# Antibody Fv substitutions against UPF0146 protein AKJ37_00100

Target, UPF0146 protein AKJ37_00100 from candidate division MSBL1: MAQWISENYSTADKIIEIGIGNTPQVISKLKEELENCELIATDIRKVDTPEGVKSVKDDITKPELSFYENADLIFSIRPPPDLHPQLNKIARRVKGDLLIKPADSEESPSWGELVNYRGAAFYILKLS

Starting Fv (H: marks heavy-chain and L: light-chain residues, numbered sequentially along each chain; target residues have no prefix): VH: EVQLQQSGTVLARPGTSVKMSCKASGYTFTKFKMHWVKQRPGQGLEWIGSIQPLDGKTNYKQKFKGKAKLTAVTSASTAYMEVNSLTNEDSAVYYCTRREGNIGIGYWGQGTLVTVSA VL: DIQMTQTTSSLSASLGDRVTIGCRASQDIAISVNWYQQKPDGAVRLLIYYADELASGVPSRFSGSGSGTHFSLTISNLEQEDIGTYFCHQTYSKVKTFGSGTKLEIK

Predicted structure:
């Protein structure tokens, strides 16, 4: 997933991970590959992030939309399926692309285009 | 080593144009936007605009639209800025700049001094 | 374009002082503000990014704060080397803009 993002968003100015939790592996890889890009990670709690990646506390059910404005890509890894509508709503509100990697095929969103990349499967919704 | 080498000092008359260059080395030129910054003597920094060399897309501060033109020649790893219809207000040092990773501006050219006088 | 306003154009302070430099954005820009120092010789250095993150190699006496529309840079225990002009810079939009600068002088 990180490599796919790096290839398809190589000129992006701003990328946001929603719900980073304790899994910074993707955004850390993006930090190495996309040196031109602002990288912001949100979660319902403040979490530690690599240098150059800004950690922001935000509840996406009551989001501060200014954090998400002008994002070229918003992505979330294994989000709870009941949050899929809220992720979609934020992405549509700010007109940013949305990428979701579900935990498994049963938790797939009902929208977006399936991407199979080097054995990984995730969904992209192009809104920008 | 990332380096931004700018063209030399320009003495220009009012009403003419100047085109200055910024040659980049030490990195993949098309991976980063090039930004341009103006500074008049004793004045602050003023962002002019940016260009993405990969696709040629530009963004300008409103007051510089139609006044400055940004271009890039990827085969030469060189960005250019042309400033037209020169007046005394255009007398300044012009810098090309690049971001340092995900944090902020970290690379500055040495500057091109433009002096406009009758 | 987003305007960045630094109402104080120059500031005079003594060694060891704590100084605070303000910056206001014309719209909500969340945390997308960097602070730069320009030395008298013209050299420019990044101090703070994302409103409050200290850049590598910058002394801890520098700190940043703010979100939304109001931002500040604080210098504790002012030293002679801190002479220069300080700029806020918004990175929120594709059209980047600087504040007009605050010149810091030592009494």

All structures and binding effects described here are computed rather than measured.

## Light-chain loops facing Glu38, Lys54 and Glu69

The first mutant combines L:T91S and L:Y92H in CDR-L3. L:Thr91 hydrogen-bonds to Glu38, while L:Tyr92 rests against Glu69 and bonds through its backbone to Asn70. The modelled interaction gets much stronger, and this mutant becomes the running best. L:Ser91 only grazes Glu38, but L:His92 keeps the tyrosine's contacts and adds a hydrogen bond to Glu69. Elsewhere, L:Asp28 gains packing and a hydrogen bond with Ser66, and L:Tyr49 leaves Gly52. A compact ring that donates to a carboxylate plausibly suits this acidic loop, although neither substitution is tested alone.

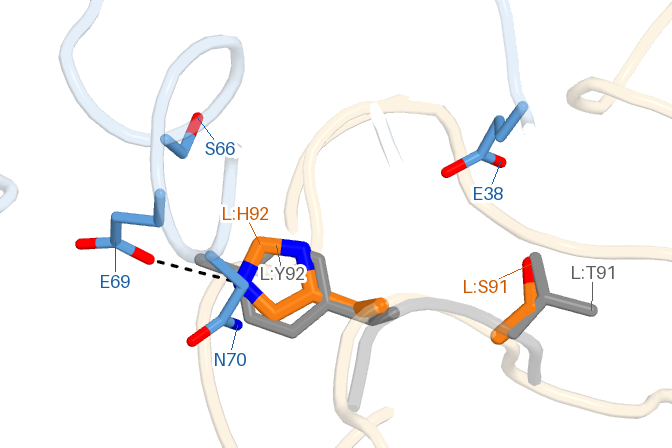
L:Y92H and L:T91S near target Glu38, Ser66, Glu69 and Asn70, with old side chains in gray, new ones in orange and target residues in blue. Each close-up shows one of several predicted models, with close polar atoms joined by dashes; only those that persist from model to model count as bonds in the text.

L:D28Y and L:S32E both alter CDR-L1. L:Asp28 bonds to Ser66 while lying near the like-charged Glu64, and L:Ser32 brushes Glu38. Predicted affinity is far lower. No reliable pose emerges, so the new contacts are unknown. Glutamate may be repelled by Glu38, and tyrosine may be unable to reproduce the short polar link to Ser66.

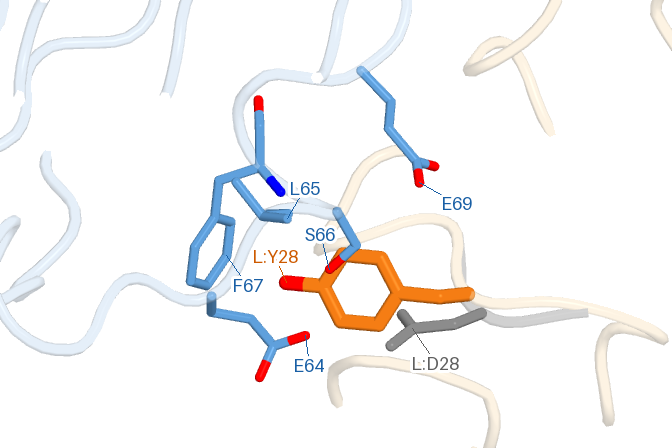
L:D28Y laid onto the earlier design's pose, beside target Glu64, Ser66, Phe67 and Glu69.

The next mutant pairs L:D28P with L:Y50L. Again the Ser66 partner is replaced, along with a CDR-L2 tyrosine that lies against Glu38 and Lys54 and hydrogen-bonds to the Leu39 backbone. It underperforms the running best in silico. L:Pro28 makes only glancing contact with Ser66 and Glu69, and L:Leu50 retains the packing without the hydrogen bond. Neither new side chain has a polar group, which probably accounts for the loss.

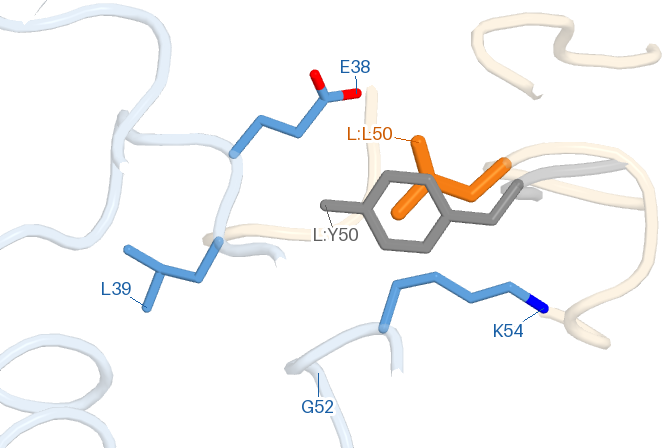
L:Y50L with target Glu38, Leu39, Gly52 and Lys54.

## Heavy-chain loops and light-chain polar contacts

H:N102G is combined with L:H92L. In CDR-H3, H:Asn102 hydrogen-bonds to the backbone at Leu34, Glu35 and Cys37, while L:His92 bonds to Glu69. The pair is expected to reduce affinity. H:Gly102 merely skims the stretch from Glu35 to Glu38, and L:Leu92 keeps the packing and the Asn70 backbone bond but cannot hydrogen-bond to Glu69. L:Tyr50 switches its bond from Leu39 to Glu38, L:Asp52 loses its salt bridge to Lys54, and L:Asp28 no longer packs against Ser66. Lost polar contacts are a likely cause, but this mutant cannot apportion the effect.

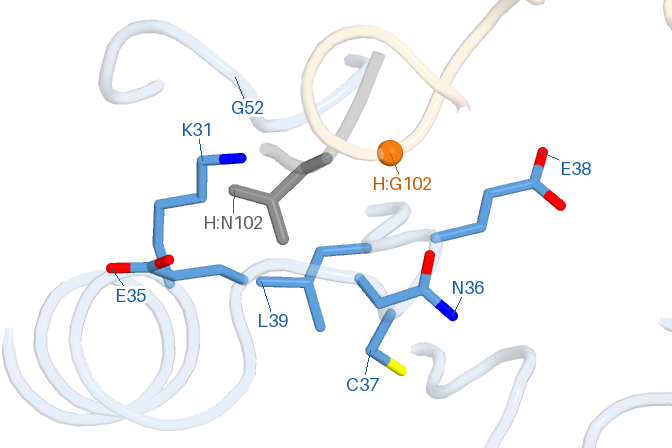
H:N102G beside target Lys31, Glu35 to Leu39, and Gly52.

H:K33L replaces the CDR-H1 lysine that forms a salt bridge with Asp13, and L:S91R replaces a serine at the edge of Glu38. This combination is computed to be strongly unfavorable. The complex has no dependable pose. Leucine cannot pair with Asp13, which is the simplest explanation, though the arginine may also fit poorly.

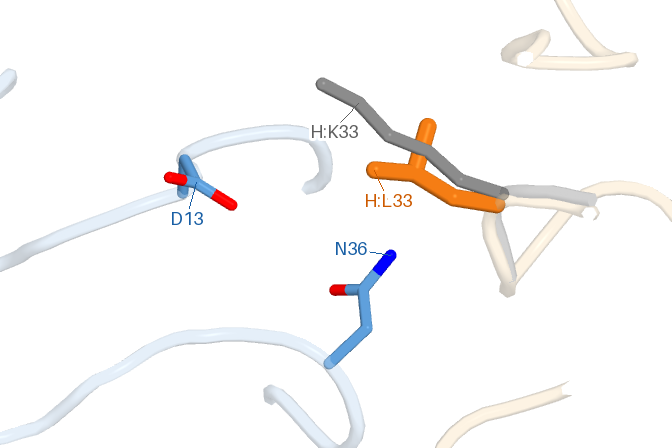
H:K33L near target Asp13 and Asn36.

In the mutant carrying H:M34I and L:E53K, the original methionine has no persistent target contact, whereas the CDR-L2 glutamate packs against Lys54 and forms a salt bridge with it. The modelled interaction gets much weaker. H:Ile34 likewise stays off the target, and L:Lys53 still lies against Lys54, now without the salt bridge. Turning an attractive pair into a repulsive one is the probable cause, although an indirect effect of the isoleucine is not excluded.

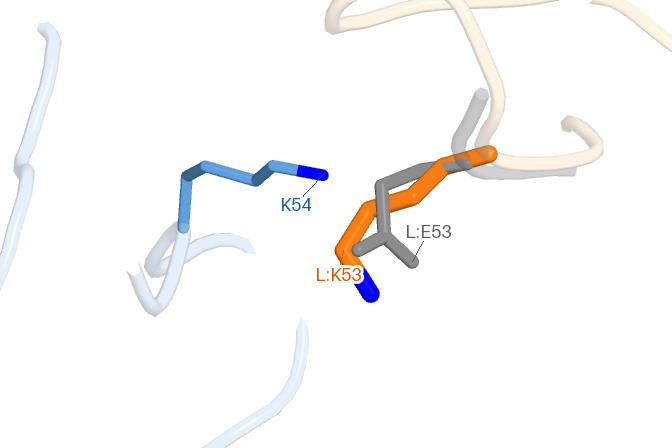
L:E53K next to target Lys54.

H:K33N and H:N102M replace, respectively, the partner of Asp13 and the asparagine bonded to the backbone from Leu34 to Cys37. Predicted affinity falls sharply. No credible binding mode is found. Asparagine is polar, but shorter than lysine and uncharged, so both mutants at H:33 suggest that Asp13 needs a positive partner. Methionine might also crowd the target backbone, to which it offers no side-chain donor.

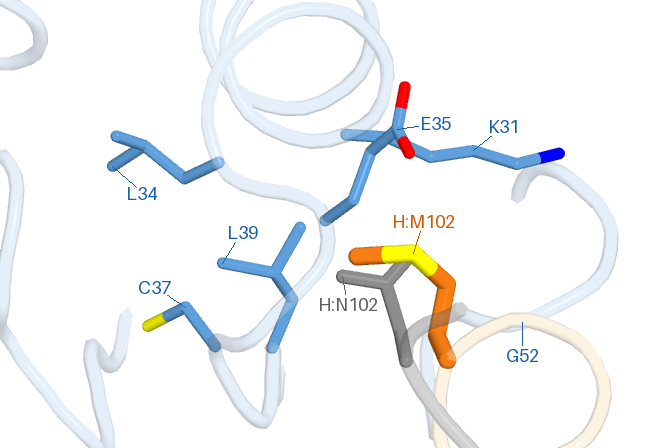
H:N102M with target Lys31, Leu34, Glu35, Cys37, Leu39 and Gly52.

Next, H:G101T adds a side chain where CDR-H3 lightly touches Glu35 and Asn36, and L:Y50D replaces the tyrosine spanning Glu38, Leu39 and Lys54. The mutant underperforms by a wide margin in silico. Its placement on the target is uncertain. Aspartate removes the ring and brings negative charge toward Glu38, while threonine may restrict a loop conformation available to glycine; either could be responsible.

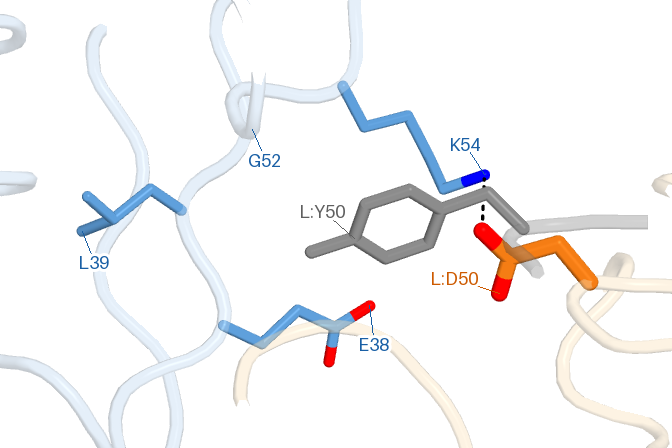
L:Y50D among target Glu38, Leu39, Gly52 and Lys54.

## The light-chain serines beside Glu38

L:S32N and L:S91K replace serines that each make only marginal contact with Glu38. Predicted affinity is essentially unchanged, and the running best is retained. L:Asn32 grazes Lys14, and L:Lys91 packs against Glu38 without a salt bridge. H:Arg99 gains a hydrogen bond to the Asn36 backbone, and H:Asn102 trades its bonds with Leu34 and Glu35 for one to Gly52. L:Tyr50 loses its Leu39 bond. These gains and losses appear to cancel, and L:91 can evidently accommodate a long, flexible side chain in this setting.

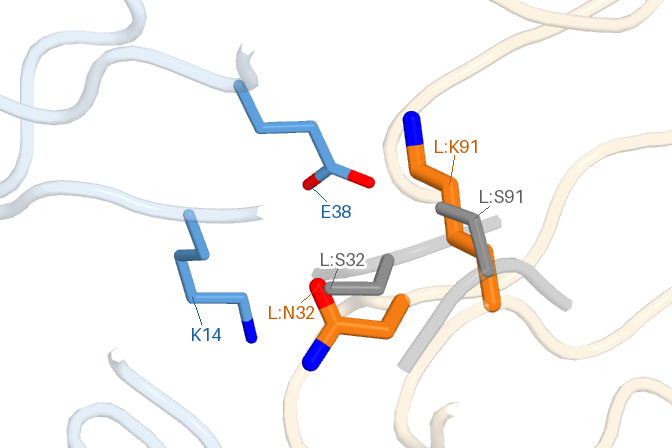
L:S91K and L:S32N with target Lys14 and Glu38.

The same serines flanking Glu38 are then changed by L:S32R and L:S91L. This pair is expected to reduce affinity greatly. No well-defined pose results, so contacts cannot explain the outcome. Since lysine is tolerated at L:91, size alone is an inadequate explanation there. Branched leucine may suit the polar surroundings poorly, or arginine at L:32 may be crowded or repelled by Lys14.

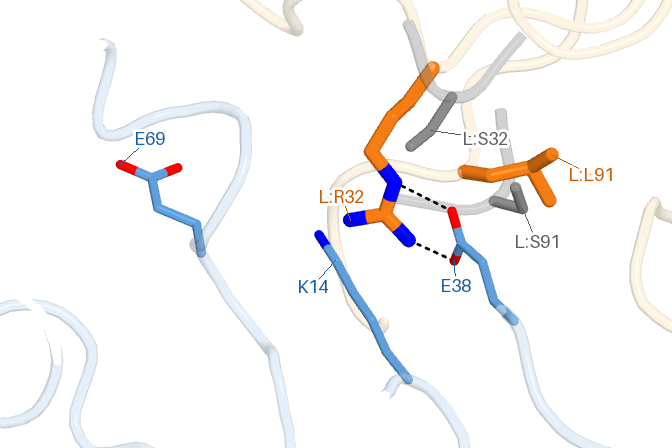
L:S32R and L:S91L near target Lys14, Glu38 and Glu69.

## CDR-H3 and the light-chain loops

H:N102G returns, now with L:K94R. H:Asn102 bonds to the backbone at Leu34, Glu35 and Cys37, and L:Lys94 in CDR-L3 forms salt bridges with Asp13 and Asp72. Predicted affinity is higher, and both substitutions enter the running best. L:Arg94 keeps the same partners, and its broad guanidinium group may engage them better. H:Gly102 again touches the target only lightly, L:Tyr50 again shifts its bond from Leu39 to Glu38, and L:Asp28 loses packing against Ser66. The asparagine's bonds thus seem dispensable, which points toward L:H92L as the liability in the earlier glycine mutant, without isolating it.

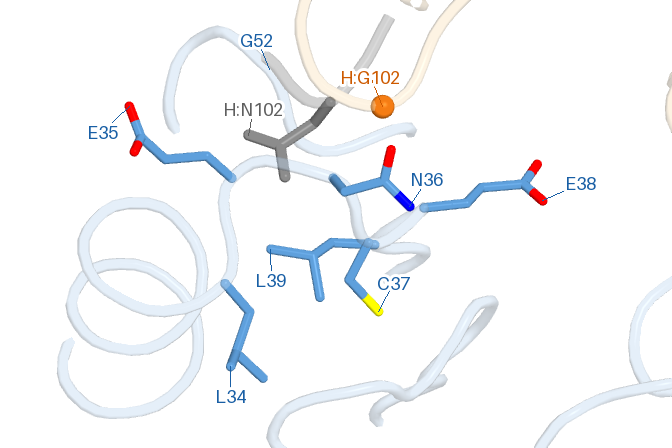
H:N102G alongside target Leu34 to Leu39 and Gly52.

L:A30L enlarges a CDR-L1 alanine nestled against Ser66 and Phe67, while L:Y50L removes the tyrosine now bonded to Glu38 and packed against Glu38 and Lys54. The modelled interaction becomes far weaker. A trustworthy pose is not obtained. Leucine at L:50 again lacks the ring and hydroxyl. The earlier mutant containing it did keep a pose, so crowding at L:30 may contribute, although the backgrounds differ.

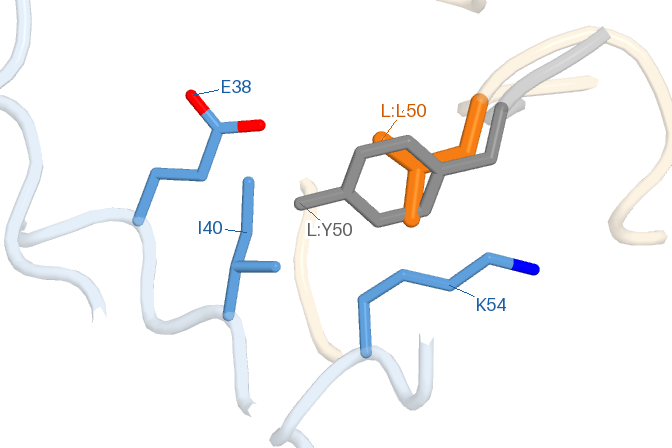
L:Y50L laid onto the earlier design's pose, with target Glu38, Ile40 and Lys54.

L:S93T and L:K96Y alter CDR-L3, where L:Ser93 just reaches Asn70 and L:Lys96 has no lasting target contact. The pair is computed to be favorable and is carried forward in the running best. L:Thr93 still only brushes Asn70, and L:Tyr96 makes no steady contact either. The contacts do not explain the gain; better support for the loop is one possibility.

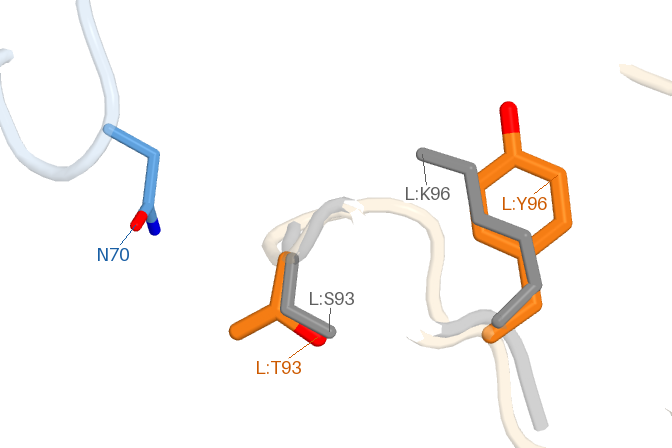
L:S93T and L:K96Y with target Asn70.

L:D28N and L:D52S each remove a negative charge. L:Asp28 bonds to Ser66 close to Glu64, and L:Asp52 by now has no stable target contact. The mutant performs about as well as the running best in silico and is not adopted. L:Asn28 keeps the Ser66 bond and adds one to Glu64, L:Ser52 stays off the target, and the H:Gly101 backbone gains a bond to Lys31. Repulsion from Glu64 may therefore cost little, unless the serine offsets a benefit.

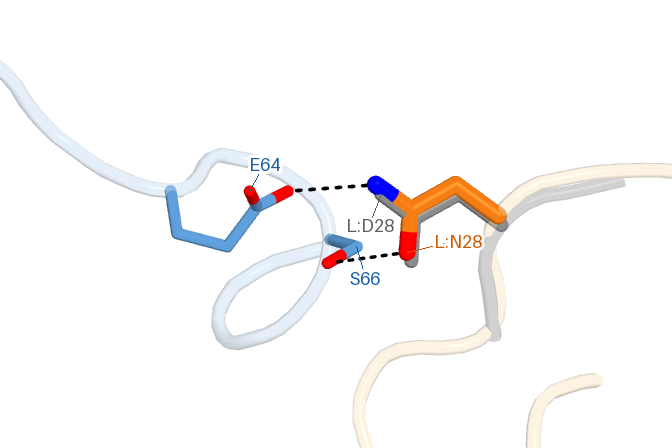
L:D28N with target Glu64 and Ser66.

## The resulting complex

The best design overall carries H:N102G, L:T91S, L:Y92H, L:S93T, L:K94R and L:K96Y. Its predicted affinity is far higher than that of the starting Fv, and its interface is modelled with confidence.

Sequence of this design: VH: EVQLQQSGTVLARPGTSVKMSCKASGYTFTKFKMHWVKQRPGQGLEWIGSIQPLDGKTNYKQKFKGKAKLTAVTSASTAYMEVNSLTNEDSAVYYCTRREGGIGIGYWGQGTLVTVSA VL: DIQMTQTTSSLSASLGDRVTIGCRASQDIAISVNWYQQKPDGAVRLLIYYADELASGVPSRFSGSGSGTHFSLTISNLEQEDIGTYFCHQSHTRVYTFGSGTKLEIK

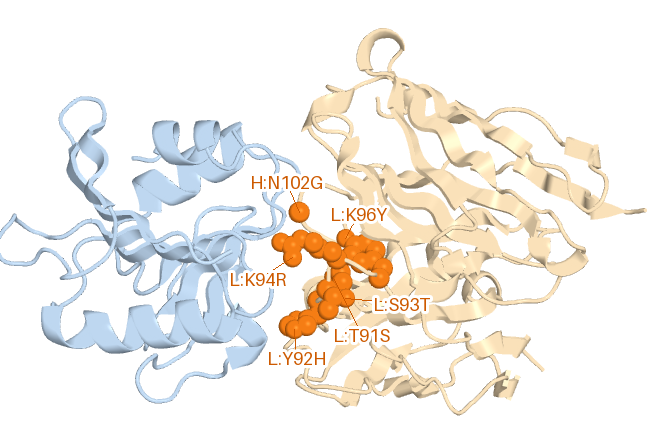
The whole complex, with the target in pale blue, the binder in pale orange and side chains that differ from the start as orange spheres.

## What the target wants from a binder

The predictions favor complementary charges, though every inference here rests on paired substitutions. Asp13 is best met by lysine at H:33, Asp13 and Asp72 by a cation at L:94 (arginine in the best design), and Lys54 by glutamate at L:53. In the resulting model, H:Lys31 also pairs with Glu35, and H:Arg99 bonds to the Asn36 backbone.

Rings that can also hydrogen-bond are favored at L:92, where histidine engages Glu69, and at L:50, where tyrosine bonds to Glu38 and packs against Lys54. Ser66 appears to prefer a short polar residue at L:28, either aspartate or asparagine. Packing comes from L:Ala30 and L:Ile31 at Phe67, H:Phe32 at Glu35 and Asn36, and H:Gln52 and H:Leu54 at Thr11. Glycine suffices at H:102, and threonine at L:93 with tyrosine at L:96 is favored for unclear reasons.

The predictions argue against neutralizing H:33, reversing the charge at L:53, introducing acids beside Glu38, and replacing L:Tyr50 or L:His92 with leucine. More tentatively, they discourage added bulk at L:30 and H:101, methionine at H:102, charged residues at L:32, and arginine or leucine at L:91.